Interviewer: One lysine stands out at this site, in a short helical stretch crowded with glutamates. It belongs to a bacterial N-acetyltransferase domain-containing protein, our target, whose sequence is: MVSIIQMKLEDSYRIHDIDRSETIDLIYKCKNGVLEEITAGHECPNWKEDDYYEIISRYEYELKNGGTAFGAYNGDKLVGFGVLAHKFRGKENNQLQIDLMYVTREYRRQGIGSQILDALSKVAIQKGAKYLYISSTETNSAVKFYSSYGSTITSEIDEELFEKEPYDIHMIKKL

The starting design is a 64-residue minibinder: NEIERMIKEAKKELRRIEKRANERSGGEVPMESYEIDRYMTPEEKKIARELRIRIKELKRLLYQ

Here is the predicted structure of the unmutated complex.
């Protein structure tokens, strides 16, 4: 049984429980607001030590600055987590970013990601956000996940996020 | 191996730029944050953008 629990700053070490590895068969490329499928055939490996450090650093920065995290736990093992960033974005200052979203490999396709997003969405609404901003990796699995959650390609690209992730599929979800 | 070496070299150069930006923020904005670019010079932003693109392209080659 998986429990959805708000995570604290000191829980950052739990991120080491996550296996982000994935077999990638399809990716998307966004051209003029339209997604093109590109056949791929490769394994995205699990994070190395440097990658975990990077994710933990982003997690801690957000939580120190007013961001919110929820984790999915099976017993004492973290099997998924997500982070709602603290900074409002968009022309009307009414969007909050999902900065991090991961579900460990063996627990995918069980609704865990949606449960985490539900928890983060409630916090975003409480903070006054009208939208979630999502910079989705271009993989079929990520894009389908966010699309099934009700996200669509945004016409209002956040330049700061785009400069860091120009290959991501930038999406928005109305809350 | 060779692609991995190229990735490591590009990451090292990017981290040097990001470290200088972190120092200009007084250590408040970590190198890994999306906000770090605010503390870069225009020249550093251009180089960082090129390095990020190169790293992503090399990773795609590595994963094939």
């Amino acid at each position: 049984m998986v429990s959805i629990i708000q995570m604290k700053l000191e829980d950052s070490y739990r991120i080491h429980d996550i296996d982000r590895s994935e077999t990638i068969d399809l990716i998307y490329k966004c051209k003029n607001g339209v997604l093109e499928e590109i056949t791929a055939g490769h394994e995205c490996p699990n994070w190395k030590e440097d990658d975990y450090y990077e994710i933990i650093s982003r997690y801690e920065y957000e939580l120190k600055n007013g961001g919110t995290a929820f984790g999915a736990y099976n017993g004492d093992k973290l099997v998924g987590f997500g982070v709602l960033a603290h900074k409002f974005r968009g022309k009307e200052n009414n969007q909050l970013q999902i900065d991090l979203m991961y579900v460990t490999r063996e627990y995918r396709r069980q609704g865990i990601g949606s449960q985490i997003l539900d928890a983060l969405s409630k916090v975003a609404i409480q903070k006054g956000a009208k939208y979630l901003y999502i910079s989705s990796t271009e993989t079929n699995s990520a894009v389908k996940f966010y699309s099934s959650y009700g996200s669509t390609i945004t016409s209002e690209i956040d330049e700061e996020l785009f400069e860091k992730e120009p290959y991501d599929i930038h999406m928005i979800k109305k809350l | 191996n060779e692609i991995e070496r190229m990735i490591k070299e590009a990451k090292k150069e990017l981290r040097r730029i990001e470290k200088r930006a972190n120092e200009r923020s007084g250590g408040e904005v970590p190198m890994e944050s999306y906000e770090i670019d605010r503390y870069m010079t225009p020249e550093e932003k251009k180089i960082a953008r090129e390095l990020r693109i190169r790293i992503k392209e090399l990773k795609r080659l590595l994963y094939q």

How do they meet?

Designer: All the structures and outcomes here are computed, and none is measured. That lysine is the target's K164. The binder's loop before helix 2 runs past it and the target's Y61, while binder helix 3 lies along target residues including E163, Y167 and E138. Each step is compared with the best design so far.

Interviewer: What does Q64M do, at the binder's C-terminus?

Designer: Predicted affinity is about the same, so Q64 stays. The glutamine only grazes the target's H42, and methionine finds no lasting contact, which suggests this end contributes little.

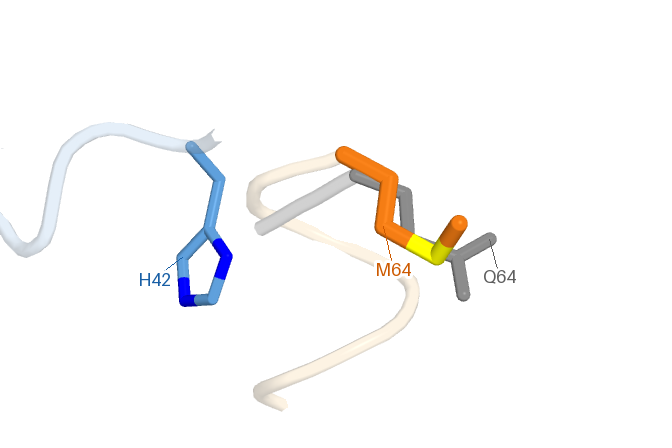
Q64M beside target H42, with the old side chain gray, the new one orange and target residues blue, as in all the close-ups. Each close-up shows one of several predicted models, with close polar atoms joined by dashes; the discussion ignores those that don't recur across predictions.

Interviewer: And V29F, in the binder's loop?

Designer: It is predicted to weaken binding. Valine just brushes the target's Y61, and with phenylalanine the complex cannot be placed with confidence. The ring may be too bulky here, but that is a guess.

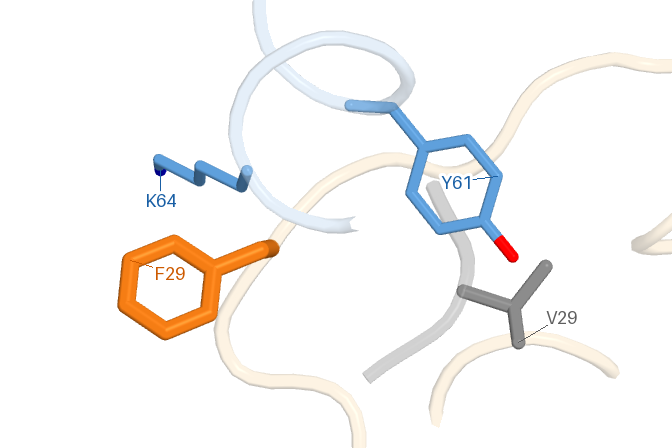
V29F, overlaid on the earlier design's pose, with target Y61 and K64.

Interviewer: What about R52M, in helix 3?

Designer: That is a predicted loss. The arginine rests against the target's K164 despite their shared positive charge. Methionine would remove that repulsion, yet no reliable pose emerges, so the charge pairing alone is a poor guide.

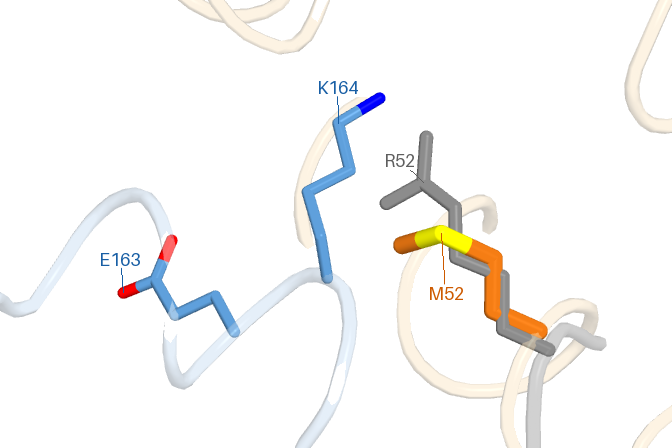
R52M with target E163 and K164.

Interviewer: How does R38L fare, in helix 2?

Designer: Predicted affinity is lower. R38 sits near the target's positive K87 but forms a salt bridge with its E160. Leucine cannot make that bridge, and the pose becomes uncertain. The attraction may be worth more than the nearby repulsion costs.

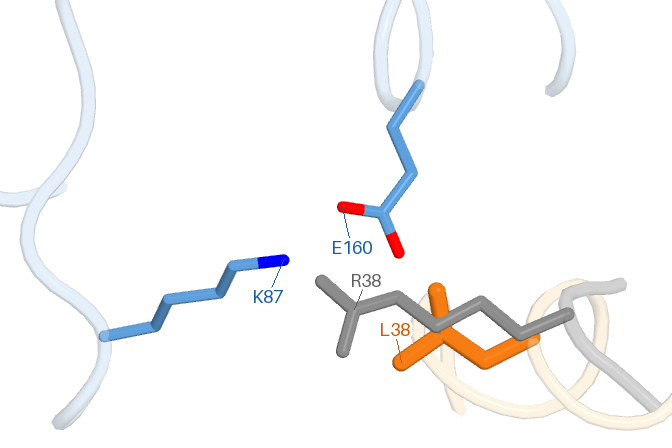
R38L with target K87 and E160.

Interviewer: Back in the loop, what happens with Y34N?

Designer: It is predicted to strengthen binding, and it is carried forward. Tyrosine hydrogen-bonds to the target's R58 and lies against Q97, L161, K164 and E165. The smaller asparagine keeps the L161 contact and hydrogen-bonds to Q97 and D99 in the target's strand. An amide can both donate and accept hydrogen bonds, which seems to suit this polar spot. The binder's K56 also switches its salt bridge from target E165 to E138.

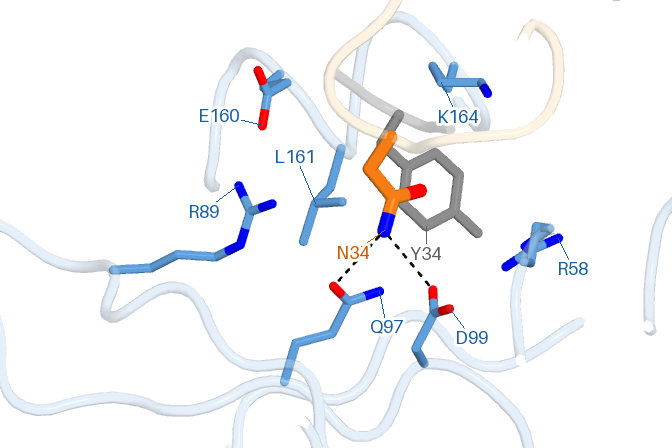
Y34N with surrounding target residues, including R58, Q97, D99 and L161.

Interviewer: And D37N, in helix 2?

Designer: It brings a large predicted gain and joins the best design so far. The direct contacts hardly explain it: aspartate skims the target's K164, and asparagine skims E163 and K164. Elsewhere, the binder's E32 gains a backbone hydrogen bond to K164, and its R49 settles against target F162 and P166. Perhaps shedding a negative charge near the target's glutamates lets the binder sit closer.

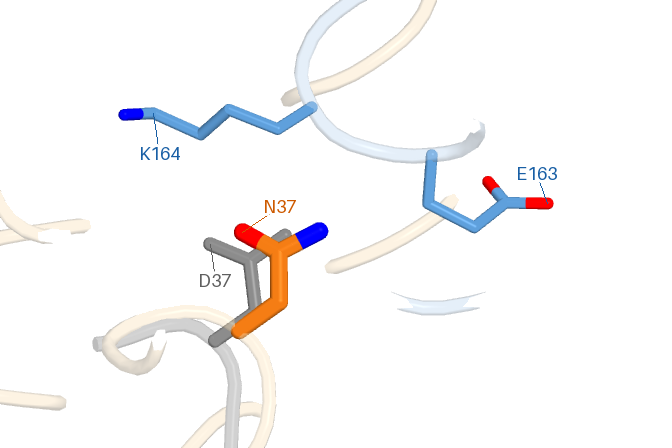
D37N with target E163 and K164.

Interviewer: What if R38M comes together with E57R, in helix 3?

Designer: The pair is predicted to weaken binding. Methionine gives up the salt bridge to the target's E160, while arginine loses the hydrogen bond and packing that E57 has with target Y167. The binder's R49 also leaves P166. Either substitution could be responsible.

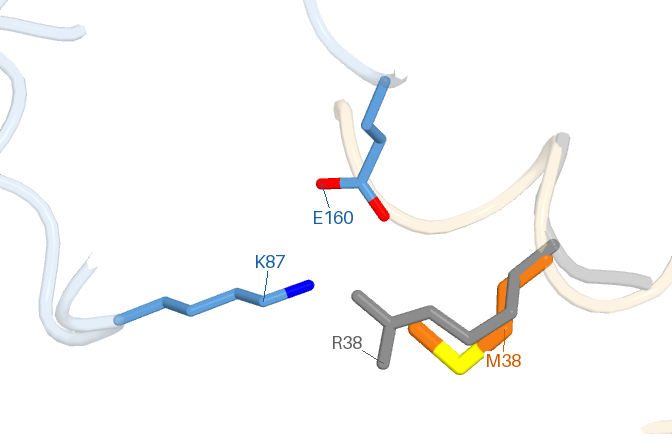
R38M with target K87 and E160.

Interviewer: How about E32F, in the loop?

Designer: Predicted affinity is essentially unchanged, so E32 stays for now. Glutamate lies along the target's E54, S57 and R58 and hydrogen-bonds to S57. Phenylalanine trades the S57 contacts for packing against Y53 and keeps the backbone bond to K164. With the binder's R49 and E57 also losing some packing, the exchange appears to even out.

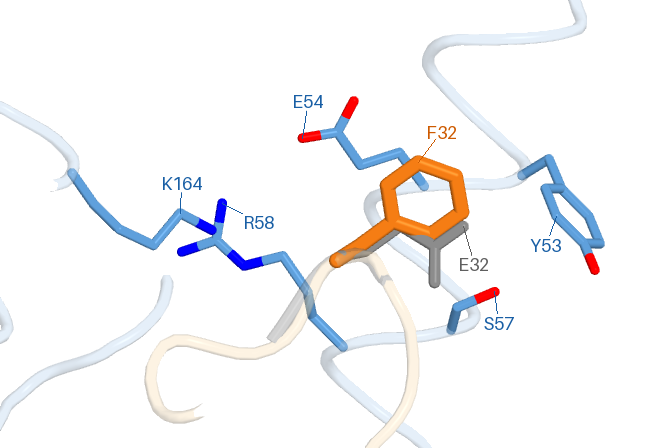
E32F with target Y53, E54, S57, R58 and K164.

Interviewer: What does E35D do, at the start of helix 2?

Designer: It gives a predicted loss. Both acids hydrogen-bond to and rest against the target's Y61. Aspartate adds a salt bridge with R89, but where glutamate packs against E160, it merely brings a like charge close. The shorter side chain may place its charge less well.

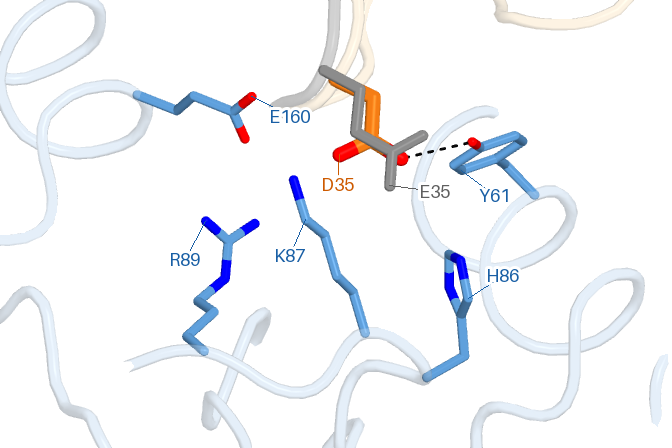
E35D with target Y61, H86, K87, R89 and E160.

Interviewer: And P30D, in the loop?

Designer: Predicted affinity falls. Aspartate lies against the target's Y61, as proline does, but its neighbor suffers. The binder's E32 loses its hydrogen bond to S57 and its packing on R58, and ends up near the negative E54. Although the binder's K59 gains a salt bridge to target D51, acids at both 30 and 32 may be too much here.

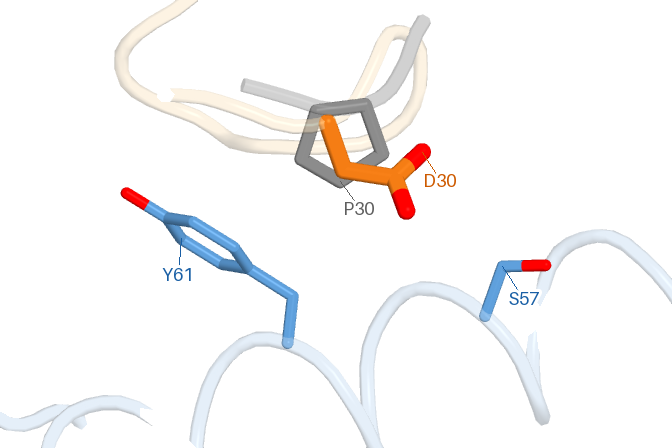
P30D with target S57 and Y61.

Interviewer: What comes of R52W, in helix 3?

Designer: A large predicted loss. Tryptophan leans on the target's K164 just as arginine does, and the binder's R49 slips off F162. Those contacts do little to explain such a drop. Since methionine also fares poorly, position 52 may need arginine's polar tip or charge near this acidic stretch.

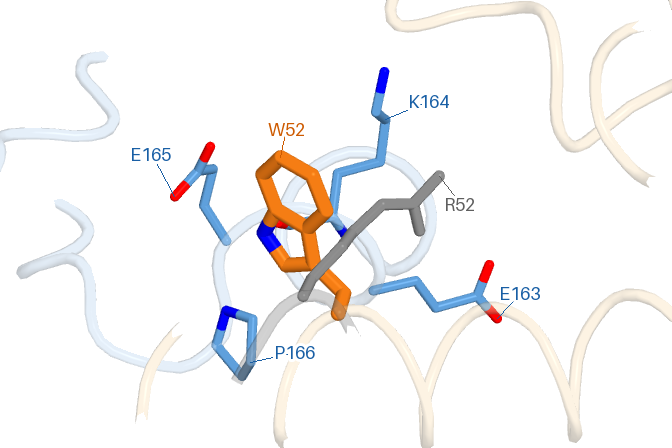
R52W with target E163, K164, E165 and P166.

Interviewer: And R60E with Y63F, toward the end of that helix?

Designer: Together they are predicted to weaken binding. Reversing the charge at 60 turns a salt bridge with the target's E138 into a meeting of like charges. Phenylalanine at 63 keeps tyrosine's contact with target H42 but loses P45. The reversal is a plausible cause, though the two effects cannot be separated.

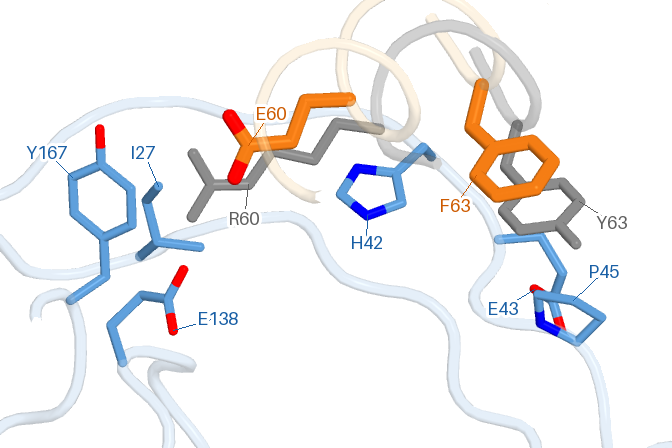
R60E and Y63F with nearby target residues, including H42, P45 and E138.

Interviewer: Suppose E32F is paired with I53M, in helix 3?

Designer: Predicted affinity is higher, and both are carried forward. F32 again lies against the target's Y53, E54 and R58. Methionine covers P166 and Y167 as isoleucine does, while the binder's K56 gains a salt bridge to D168 and its R49 leaves F162. E32F alone is neutral, so the gain seems to need the flexible methionine, either by itself or in combination.

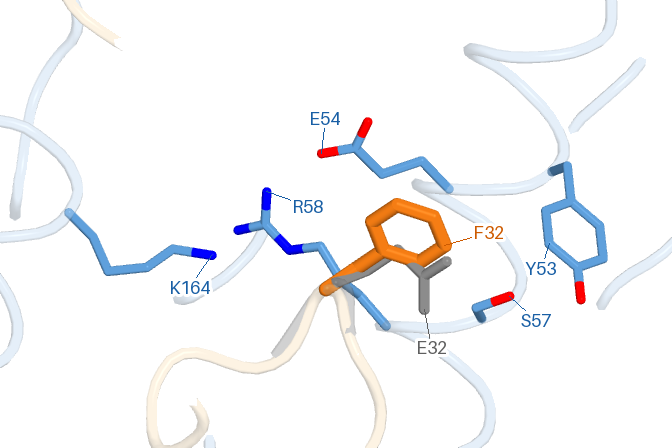
E32F with target Y53, E54, S57, R58 and K164.

Interviewer: What about M31E in the loop, with E57I in helix 3?

Designer: The result is a predicted loss. Neither residue at 31 holds any steady contact with the target. Isoleucine at 57 abandons target Y167, and the binder's M53 and K56 lose their contacts with P166 and D168. That points toward 57, without clearing 31.

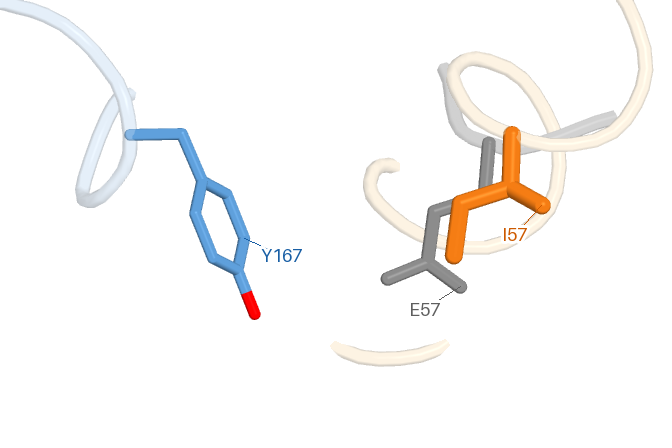
E57I with target Y167.

Interviewer: How does P30D fare on the current design?

Designer: This time it is predicted to strengthen binding, and it is kept. Aspartate retains the contact with the target's Y61 and now both touches and hydrogen-bonds to S57, which the binder's F32 also reaches. With E32 gone, there is presumably no neighboring acid to compete for that serine. A substitution's value can depend on what surrounds it.

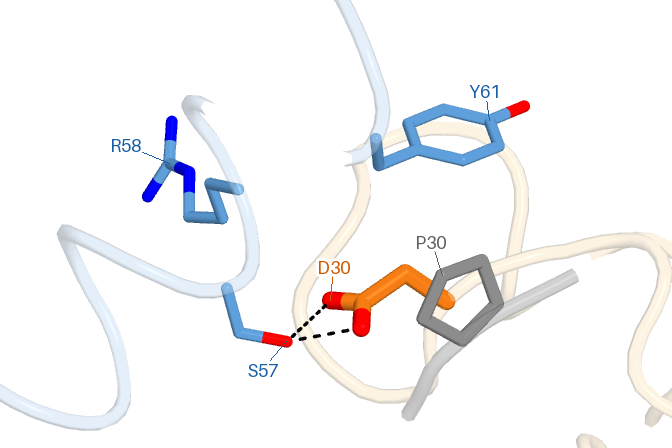
P30D with target S57, R58 and Y61.

Interviewer: And E57I by itself?

Designer: Predicted affinity drops. Isoleucine cannot accept a hydrogen bond from the target's Y167 and scarcely reaches it, and the binder's R49 loses its salt bridge to E163. Every variant at 57 gives up that hydrogen bond and fares worse, which suggests it matters.

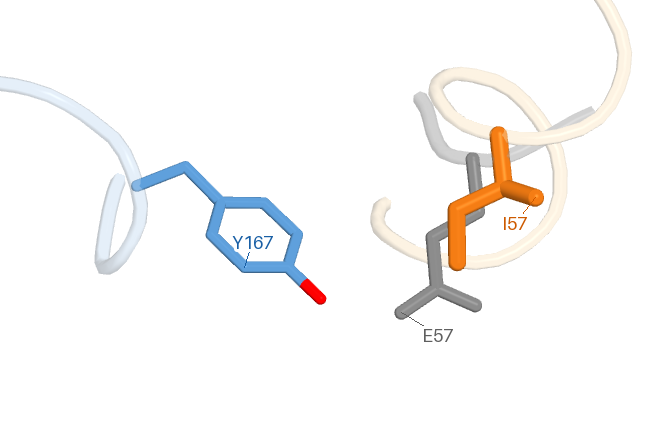
E57I on its own, with target Y167.

Interviewer: What does E35D do in this setting?

Designer: Again it is predicted to weaken binding. Here it is glutamate that forms the salt bridge with the target's R89. Aspartate loses it, while keeping the hydrogen bond to Y61 and staying near the negative E160. Aspartate fares worse with or without that bridge, so side-chain length may be the common factor.

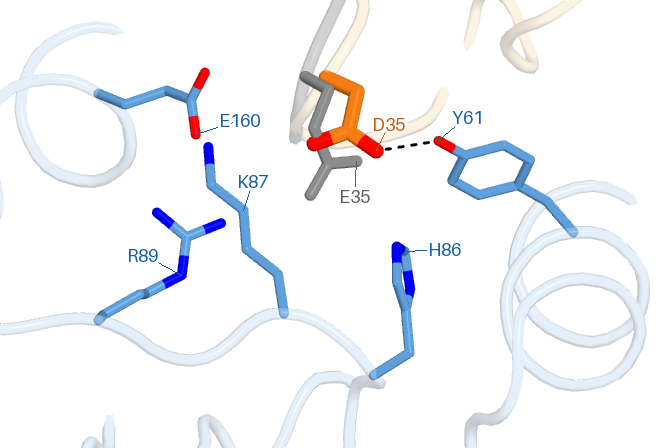
E35D in the updated design, with target Y61, H86, K87, R89 and E160.

Interviewer: And E35L combined with R60K?

Designer: The predicted loss is large, and no dependable pose remains. Leucine can reproduce neither E35's hydrogen bond to target Y61 nor its salt bridge to R89. Lysine keeps the charge that R60 offers target E138, but has less reach. Leucine is the more drastic change, though neither is seen alone.

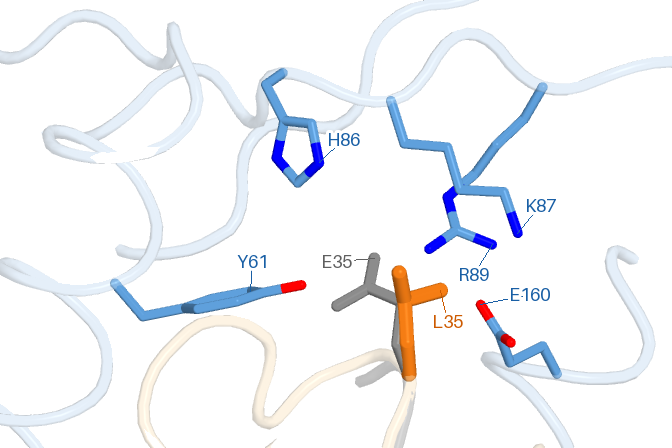
E35L, overlaid on the earlier design's pose, with target Y61, H86, K87, R89 and E160.

Interviewer: What happens with K45R, in helix 3?

Designer: Predicted affinity holds about level, so K45 stays. Lysine has no persistent target contact. Arginine forms a salt bridge with the target's E163, but the binder's R49 loses its own bridge to that residue, so one apparently just replaces the other.

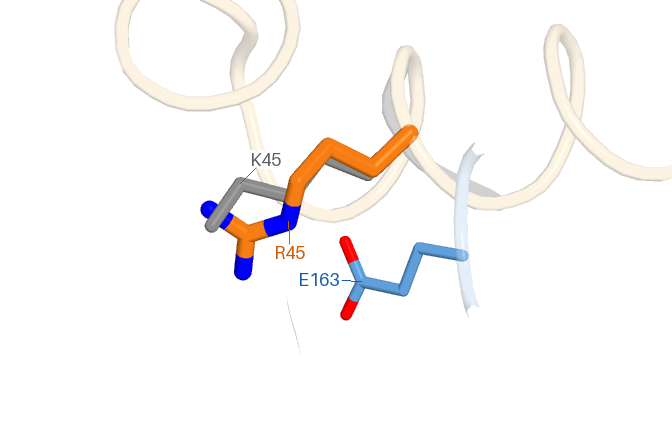
K45R with target E163.

Interviewer: Which design comes out best overall?

Designer: The one carrying P30D, E32F, Y34N, D37N and I53M. Its predicted affinity is far higher than the starting design's, and its interface is modelled with confidence. Its sequence is: NEIERMIKEAKKELRRIEKRANERSGGEVDMFSNEINRYMTPEEKKIARELRMRIKELKRLLYQ

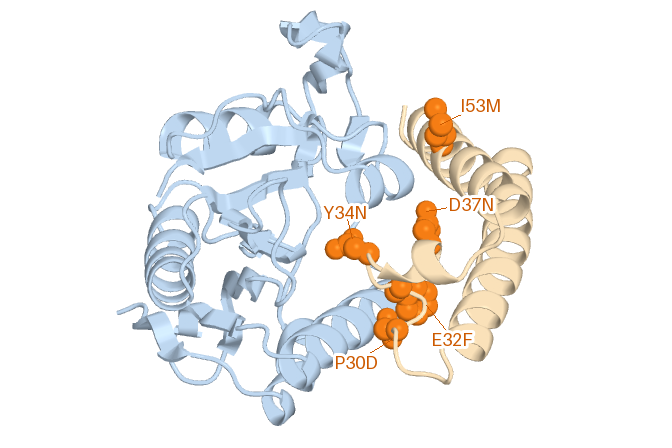
The whole final complex, with the target pale blue, the binder pale orange and side chains that differ from the start as orange spheres.

Interviewer: So what does this target want from a binder?

Designer: The predictions favor a closely fitted loop. Binder position 34 suits a small amide that bonds to target Q97 and D99. An aromatic ring at 32 can cover the target helix from Y53 to R58, and with it in place, aspartate at 30 can engage S57. The backbone at 32 and 33 holds target K164.

In binder helix 2, they favor glutamate at 35 for target Y61 and R89, neutral asparagine at 37, and arginine at 38 for E160. Helix 3 does best with positive residues at 49, 56 and 60 facing target E163 and E138, arginine at 52 beside K164, methionine at 53 over P166 and Y167, and glutamate at 57 bonded to Y167.

They argue against a bulky ring at binder position 29, acids at both 30 and 32, a shorter acid at 35, and probably a negative charge at 60. Above all, they discourage swapping the charged residues at 38, 52 and 57 for hydrophobic ones, even where a like charge sits nearby.